A protein surface that mixes aromatic and aliphatic side chains with arginines poses a double problem: a binder must cover the nonpolar groups without leaving buried charges short of partners. The site considered here, on a target identified as dihydrodipicolinate reductase from Rhodobacterales, presents this mixture across strands and adjoining loops.

Target sequence: MKLSGFLKALAVGITLTVPAMAQQVGRITSEEVFRAYALNRLWLADGGQVEIFADGRLRADWGGRILNAQWQWDAQRQMMCREGDFDGAARPYECQIISLTETGMSISRFEGRGPTFRFVEAVE

The starting binder is a nanobody (VHH): DVQLVESGGGLVQAGGSLGLSCAASGTTISGEYMGWYRQAPGKQREMVATSLPDGSTDYADSAKGRFTISRDNAKNTVYLQMNSLKPEDTAVYYCNYYSARSSFPLDDYWGQGTQVTVSS

Structure prediction before any mutation:
Amino acid sequence: MKLSGFLKALAVGITLTVPAMAQQVGRITSEEVFRAYALNRLWLADGGQVEIFADGRLRADWGGRILNAQWQWDAQRQMMCREGDFDGAARPYECQIISLTETGMSISRFEGRGPTFRFVEAVE
Amino acid sequence: DVQLVESGGGLVQAGGSLGLSCAASGTTISGEYMGWYRQAPGKQREMVATSLPDGSTDYADSAKGRFTISRDNAKNTVYLQMNSLKPEDTAVYYCNYYSARSSFPLDDYWGQGTQVTVSS
């Protein structure tokens, strides 16, 4: 006669590994997340860099040519929008999709209907 | 250098139709980002329609079902057909170009715009 049942006692040691910092890969859809992950960092791409400041400024430097802009969050579009001056020429108000990537951040121009540019955070 | 020249604007009655053109020079538009934007008095510029490098199109909610973006690569021209026009469509309409091969995130080009006025 075989012993057909074993003890069903489950000793569940639940160890939740909390990442050292939360990784949120994907499109940023709220101002709170945008402010937490995109601001006050130096973002680097081939040929240039971008900084987005908590006070509403956005600055990019592309080969010595400077974008000085003001940004705001558009909750209805779930996008960052900016307007400014690039090297003395006006750049009109434009909303952009911002995403966190495994290596940094990306920006999709023209409300996500334009090109996407990828950035990595500068290592100091 | 890339130049974009819009034409076809004018005064039209509500419910009417109008076709805009954007002639490009200094580049070939085939396979590039093209778009139409508008700016009403006292408002910020907004997207109306885009034509992507793969030939797909997209529209703002306010334009869906009424406006059609298209291109004629042989004429190096992009179009915006506007139907069922409303007074709130009154704006300056701008053509936009971006090279799909550009690695420069600020390499957009704009026309000088064409005025559309829709009377009630």
């Amino acid at each position: 006669m075989k012993l057909s049942g074993f003890l069903k006692a489950l000793a569940v040691g639940i160890t939740l590994t909390v990442p050292a910092m939360a990784q949120q890969v994907g499109r940023i859809t709220s101002e709170e997340v945008f402010r937490a992950y995109a601001l006050n960092r130096l973002w680097l791409a081939d040929g240039g860099q971008v900084e987005i400041f908590a006070d509403g400024r956005l600055r990019a430097d592309w080969g010595g040519r400077i974008l000085n802009a003001q940004w705001q969050w558009d909750a209805q579009r779930q996008m960052m929008c900016r307007e400014g001056d690039f090297d003395g020429a006006a750049r009109p108000y434009e909303c952009q999709i911002i995403s966190l990537t495994e290596t940094g951040m990306s920006i999709s121009r023209f409300e996500g209907r334009g090109p996407t540019f990828r950035f990595v955070e500068a290592v100091e | 250098d890339v130049q974009l020249v819009e034409s076809g604007g004018g005064l039209v009655q509500a419910g009417g139709s109008l076709g805009l053109s954007c002639a490009a020079s200094g580049t070939t538009i085939s396979g590039e980002y093209m778009g139409w934007y508008r700016q009403a008095p006292g408002k910020q510029r907004e997207m109306v329609a885009t034509s992507l490098p793969d030939g797909s199109t997209d529209y703002a909610d306010s334009a869906k079902g009424r406006f059609t973006i298209s291109r004629d690569n042989a004429k190096n021209t992009v179009y915006l057909q506007m139907n069922s026009l409303k007074p709130e469509d009154t704006a300056v309409y701008y053509c936009n170009y971006y090279s799909a091969r550009s690695s420069f995130p600020l390499d957009d080009y704009w026309g000088q715009g064409t005025q559309v006025t829709v009377s009630s």

Residues are numbered sequentially along each chain, without an antibody numbering scheme. All structures are predicted, and every judgment of binding is computed from them rather than measured. Each trial modifies the best design so far, and its substitutions are kept only if they improve on that design.

## Trial 1: D108N

Binder D108, in CDR3, forms salt bridges with target R91 and R109 and lies against target F110. Carrying D108N, the binder is predicted to interact far more weakly than the starting design does. It can no longer be placed reliably on the target. Asparagine is close to aspartate in size, so the missing charge is the likely cause.

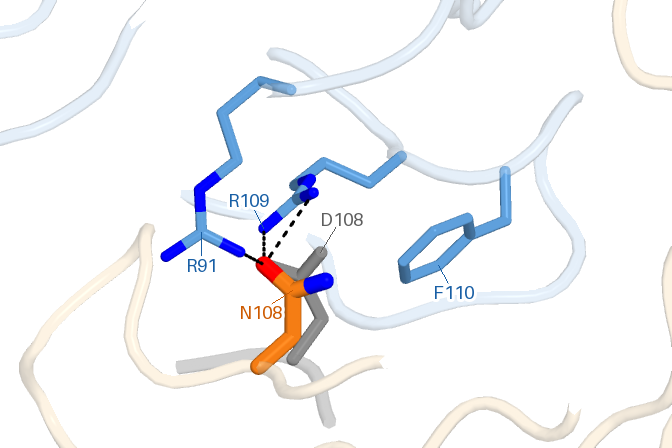
D108N, with the old side chain in gray, the new one in orange, and target R91, R109 and F110 in blue. Only one of the repeated predictions is pictured each time, with dashes for its possible hydrogen bonds; the text follows the consensus of the predictions, so the two can differ.

## Trial 2: Y98F/P105W

In CDR3, Y98 touches target F110, P115 and F117, while P105 touches target W62 and F117 and has a backbone hydrogen bond to target R109. Predicted binding improves after Y98F/P105W, and both substitutions are carried forward.

F98 retains the tyrosine's contacts. W105 retains those of proline, reaches target V50, A60, L67, R82, I107, R109 and F119, and hydrogen-bonds to target Q96. Filling this largely nonpolar region with an indole plausibly explains the gain, although neither substitution is tested alone.

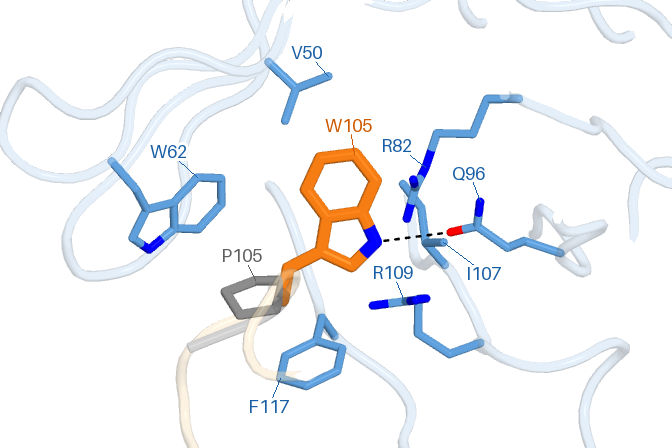
P105W with target V50, W62, R82, Q96, I107, R109 and F117.

## Trial 3: L106F

L106 of CDR3 rests against target L67 and F86, with a backbone hydrogen bond to target R91. The model estimates that L106F boosts binding, so it joins the best design so far.

F106 preserves these interactions and adds target A60, W62, R65 and I66, suggesting that a flat ring covers these strands better than a branched chain. Backbone hydrogen bonds also appear from binder S103 to target W62 and from binder D108 to target R91. The gain comes even though W105 gives up target L67 and F119, and binder N96 eases away from target F110.

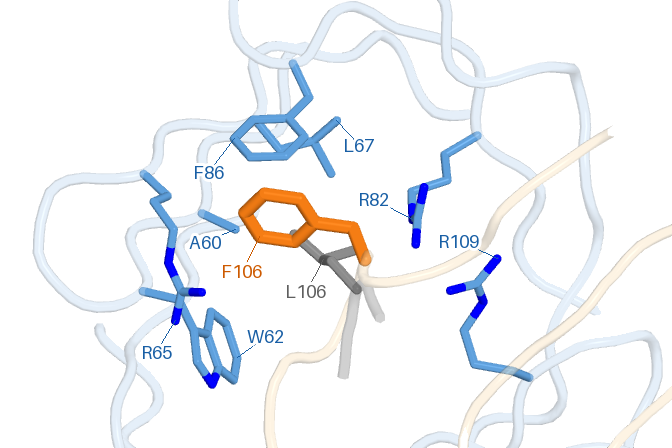
L106F with target A60, W62, R65, L67 and F86.

## Trial 4: D108E

D108E lengthens the binder acid that pairs with target R91 and R109 by one methylene group. Relative to the best design so far, it makes the nanobody a poorer predicted binder. The salt bridges and backbone hydrogen bond survive, but binder F106 loses target R65. The longer side chain may keep its partners only by shifting the loop.

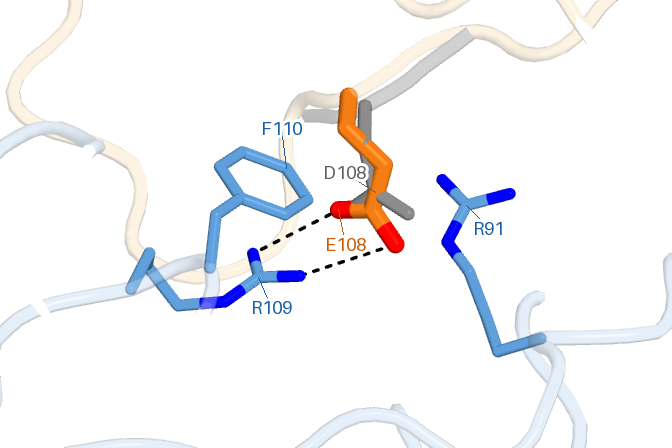
D108E with target R91, R109 and F110.

## Trial 5: Y33L

Y33, in CDR1, lies across target R113, G114 and P115. If Y33L is made, binding is expected to be far poorer. Leucine only grazes target G114 and P115, and binder F106 loses target R65 and I66. A broad ring probably suits this stretch because glycine leaves the target backbone open to close contact.

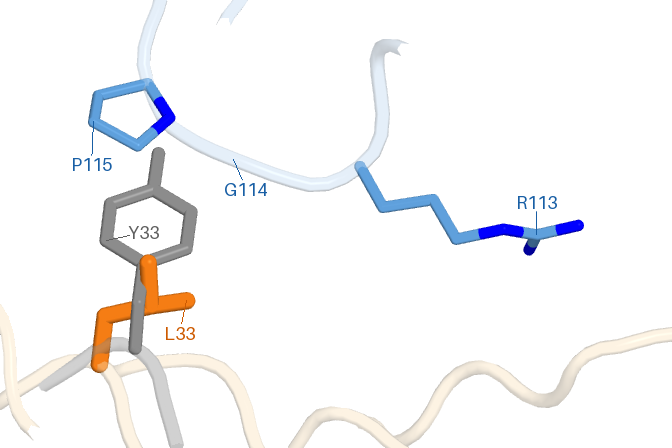
Y33L with target R113, G114 and P115.

## Trial 6: F106W

Binder F106 contacts target A60, W62, R65, I66, L67 and F86. With F106W, the modelled interaction is much weaker than that of the best design so far. Of those partners tryptophan keeps only L67, leaning instead on target R82 and R91, and the hydrogen bond from binder S103 disappears. The indole seems too large to sit where the phenyl ring does.

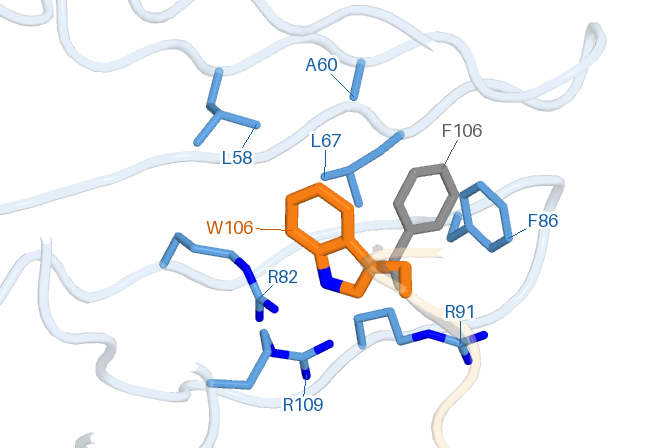
F106W with target A60, L67, R82, F86 and R91.

## Trial 7: F104L/W105R

In CDR3, F104 touches target W62, R65 and F86, while W105 sits among target V50, L58, W62, I107, F117 and their neighbors. Computed binding falls sharply after F104L/W105R.

L104 meets target D46 instead, and R105 merely brushes target F117. Arginine is probably ill suited to a nonpolar region flanked by target R82 and R109, but its effect cannot be separated from that of F104L.

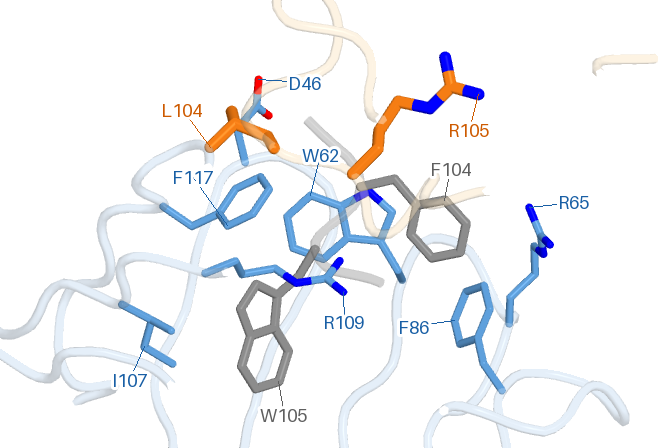
F104L/W105R with target D46, W62, R65, F86, I107, R109 and F117.

## Trial 8: F104Y

F104Y adds a hydroxyl to the binder ring that touches target W62, R65 and F86. The model estimates that this greatly diminishes binding. Tyrosine keeps target W62 and R65 but loses F86, perhaps because the ring must move to accommodate its polar tip.

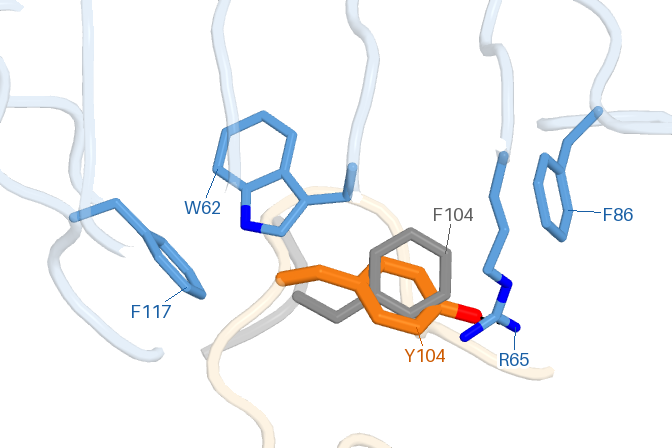
F104Y with target W62, R65, F86 and F117.

## Trial 9: Y33K/N96R

Binder Y33 covers target R113 through P115, whereas N96 of CDR3 has only glancing contact with target F110. Compared with the best design so far, Y33K/N96R gives a far poorer predicted binder. No dependable bound arrangement emerges. Added positive charge near an arginine-rich site could be responsible, as could removal of the Y33 ring.

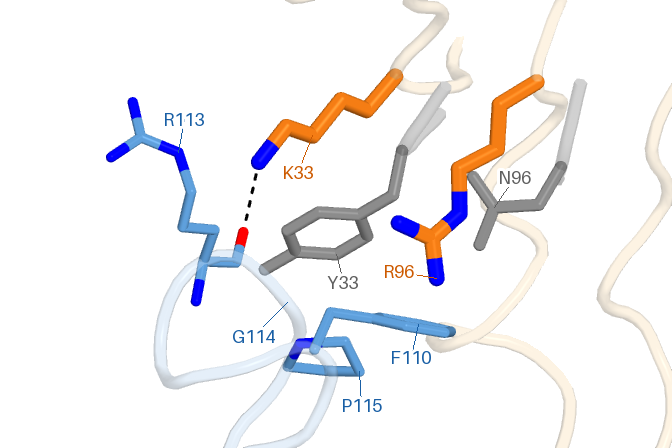
Y33K/N96R with target F110, R113, G114 and P115.

## Trial 10: F106G

F106G removes the binder side chain that lies against target W62, L67, F86 and nearby residues. With this substitution, binding is expected to be much poorer. Glycine retains only the backbone hydrogen bond to target R91, while binder F104 loses target R65 and binder W105 loses target W62. The phenyl ring thus appears both to cover the target and to position its neighbors.

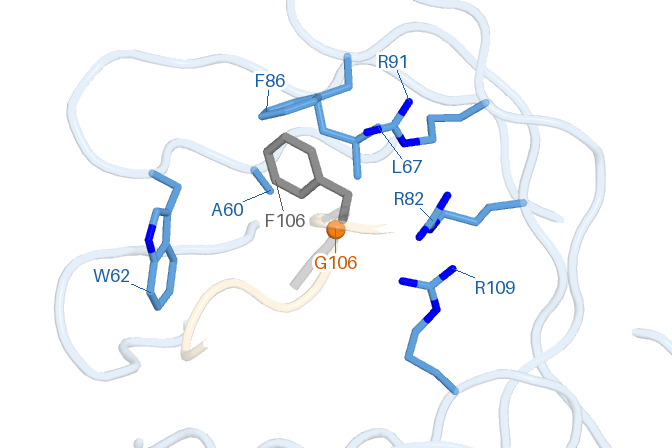
F106G with target A60, W62, L67, F86 and R91.

## Trial 11: N96D

N96D turns the binder amide that skims target F110 into an acid. The resulting interaction is predicted to be far weaker than that of the best design so far.

D96 still hardly meets the target, so its own contacts do not explain the result. Elsewhere, binder Y37 loses target F110 and binder T50 loses target R113, though other contacts form. One possibility is that a partly buried carboxylate goes without a partner.

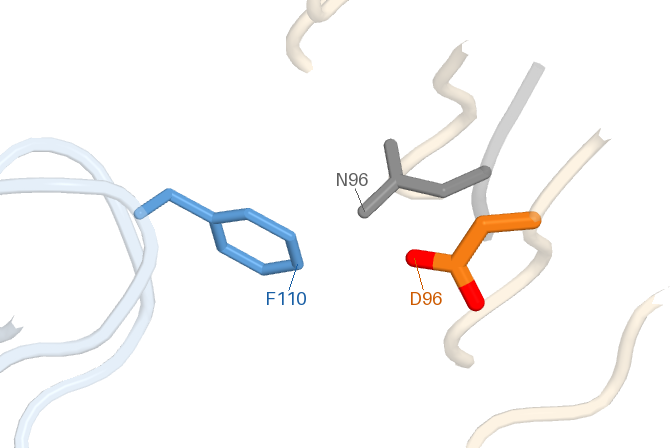
N96D with target F110.

## Trial 12: Y33F/F104K

Binder Y33 touches target R113, G114 and P115, and binder F104 touches target W62, R65 and F86. Predicted binding is greatly reduced after Y33F/F104K. F33 loses target R113, and K104 keeps only target W62. Lysine may be repelled by target R65 and lacks a ring to offer target F86, but the missing hydroxyl at position 33 could also contribute.

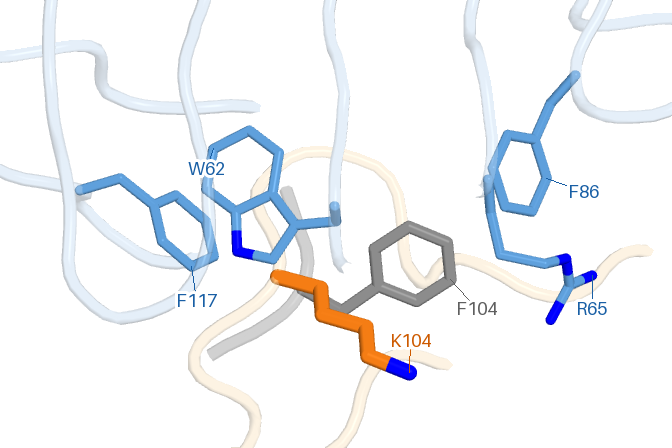
F104K with target W62, R65, F86 and F117.

## Trial 13: F106Y

F106Y puts a hydroxyl on the binder ring lodged among target A60, W62, R65, I66, L67 and F86. By the model's estimate, binding drops steeply. Tyrosine hydrogen-bonds to target R82 but leaves target W62, R65, I66 and F86, and binder S103 loses its hydrogen bond. The new polar bond apparently cannot repay the lost packing. Together with the leucine, tryptophan and glycine variants, this suggests a position selective for both size and polarity.

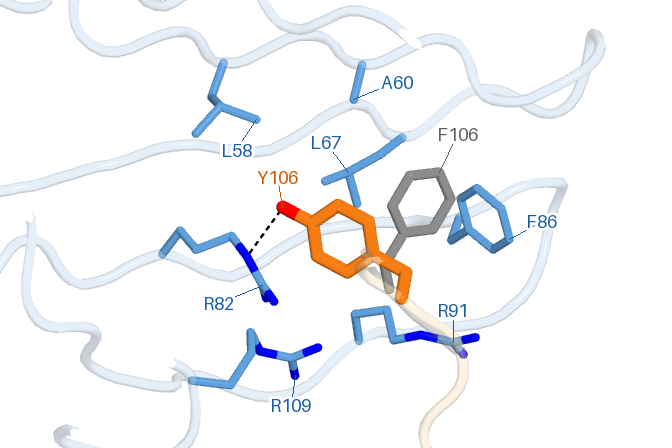
F106Y with target A60, L67, R82, F86 and R91.

## Trial 14: T50D

T50, in CDR2, touches target R113, which forms a salt bridge with binder D58. If T50D is made, binding is predicted to be far poorer. D50 gains a salt bridge to that arginine, but D58 loses its own, and binder Y37 trades contact with target F110 for a hydrogen bond to target R113. The new acid probably competes for a charge that is already paired.

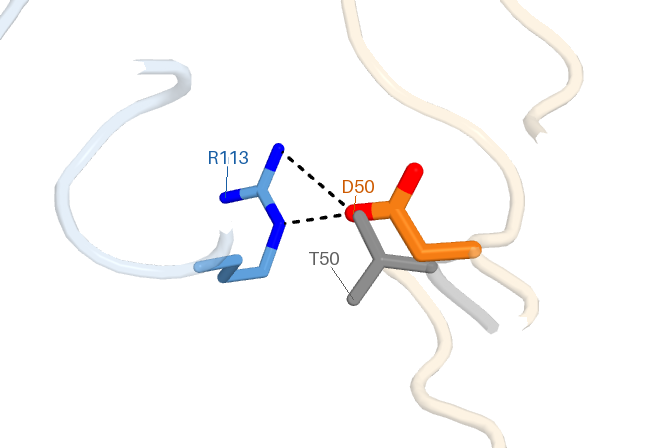
T50D with target R113.

## Trial 15: D108G

D108G deletes the binder side chain that engages target R91, R109 and F110. Carrying it, the binder forms a much weaker computed interaction than the best design so far. Glycine has no persistent contact with the target, and binder S103 and F104 both lose their hold on target W62. Since glutamate costs less than asparagine or glycine, charge seems to matter most here, followed by length.

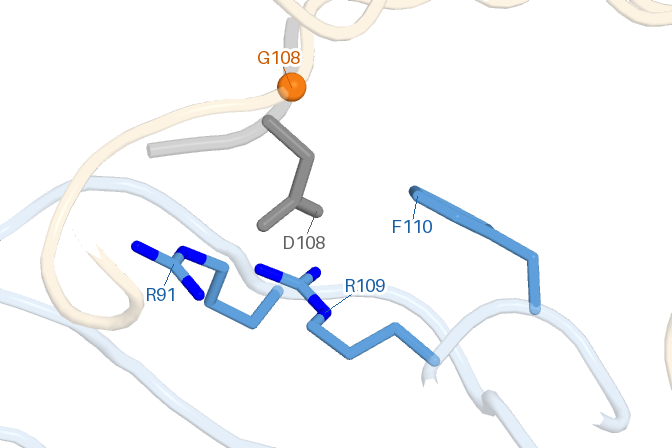
D108G with target R91, R109 and F110.

## Trial 16: N96F/F104Y

Binder N96 sits at the edge of target F110, and binder F104 meets target W62, R65 and F86. Modelled binding is much reduced after N96F/F104Y.

F96 now rests on target F110, and Y104 hydrogen-bonds to target R65. However, Y104 again lacks the contact with target F86, and binder F106 loses target R65 and I66. F104Y alone is very costly in trial 8 and could account for this result, leaving the effect of N96F uncertain.

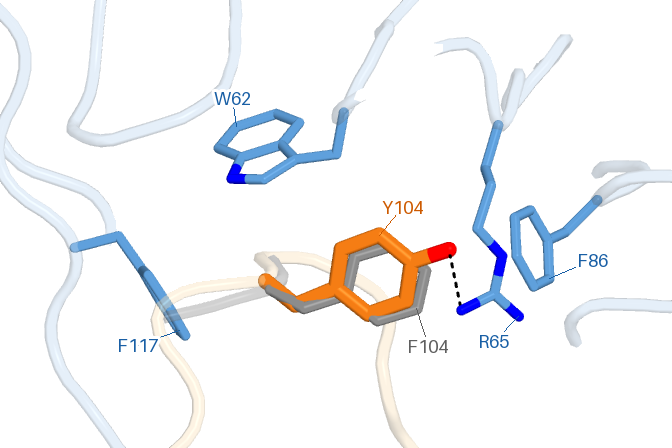
F104Y with target W62, R65, F86 and F117.

## Trial 17: S103A

S103 of CDR3 makes a backbone hydrogen bond to target W62. The model estimates that S103A severely diminishes binding, and it finds no reliable placement for the binder. Alanine has the same backbone groups, so that contact does not explain the loss. The serine hydroxyl may help to shape the loop.

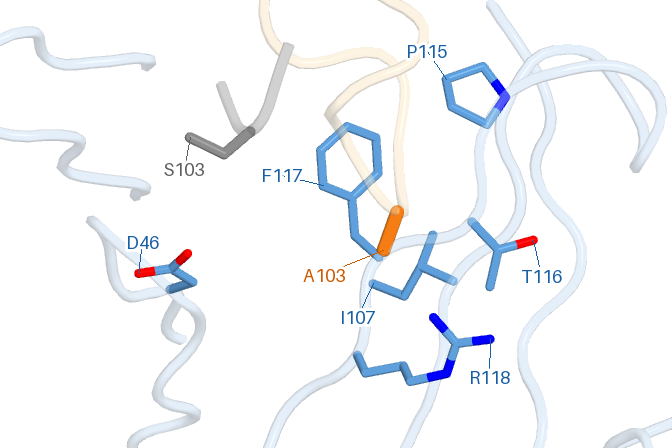
S103A laid onto the earlier design's pose, with target D46, I107, P115, T116, F117 and R118.

## Trial 18: D58W/W105N

D58 of CDR2 pairs with target R113, while binder W105 occupies the region around target V50, W62, I107 and F117 and hydrogen-bonds to target Q96. Relative to the best design so far, D58W/W105N makes a far poorer predicted binder.

W58 touches target R113 but cannot form a salt bridge. N105 keeps only target W62 and F117 and the backbone hydrogen bond to target R109. Either the lost charge pair or the reduced nonpolar contact could be responsible, and both may be.

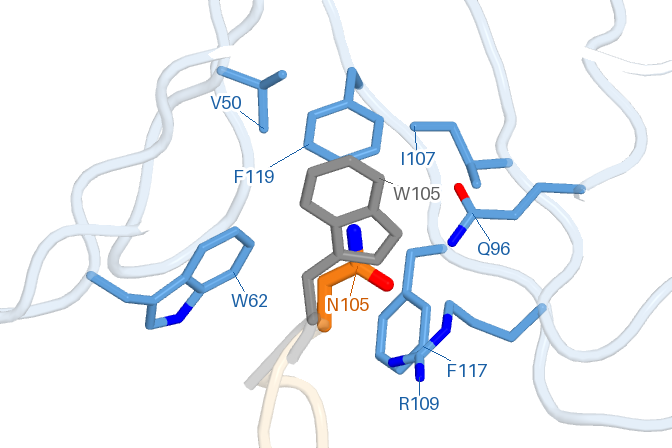
W105N with target V50, W62, Q96, I107, R109, F117 and F119.

## What the target wants

The best design overall comes from trial 3 and carries Y98F/P105W/L106F. It is predicted to bind far better than the starting nanobody, with a confidently modelled interface.

Final sequence: DVQLVESGGGLVQAGGSLGLSCAASGTTISGEYMGWYRQAPGKQREMVATSLPDGSTDYADSAKGRFTISRDNAKNTVYLQMNSLKPEDTAVYYCNYFSARSSFWFDDYWGQGTQVTVSS

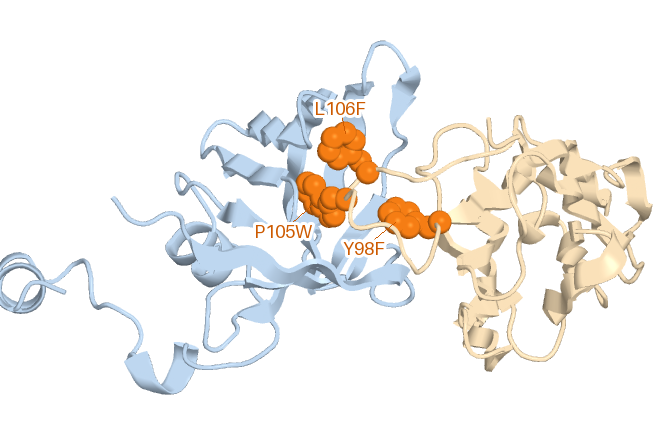
The final complex, with the target in pale blue, the binder in pale orange, and side chains that differ from the start as orange spheres.

The predictions favor an aromatic run in CDR3 laid across the target's strands: phenylalanine at 104 against target W62, R65 and F86, tryptophan at 105 reaching toward target V50, Q96 and I107, and phenylalanine at 106 against target A60, W62 and L67. Beside this run they favor serine at 103 and a short acid, aspartate, at 108 to pair with target R91 and R109. A second patch, from target F110 to F117, is served by an aromatic ring at binder position 98, tyrosine at 33, and an aspartate at 58 that pairs with target R113.

The same predictions argue against adding hydroxyls to the rings at 104 and 106, making 106 larger or smaller, and neutralizing or lengthening 108. They also disfavor extra acids at 50 and 96, despite the target's many arginines. Polar replacements at 105 and added positive charges fare badly too, though these appear only in paired substitutions. On this surface, a new hydrogen bond or salt bridge is not expected to help if it displaces a well-seated ring or an existing charge pair.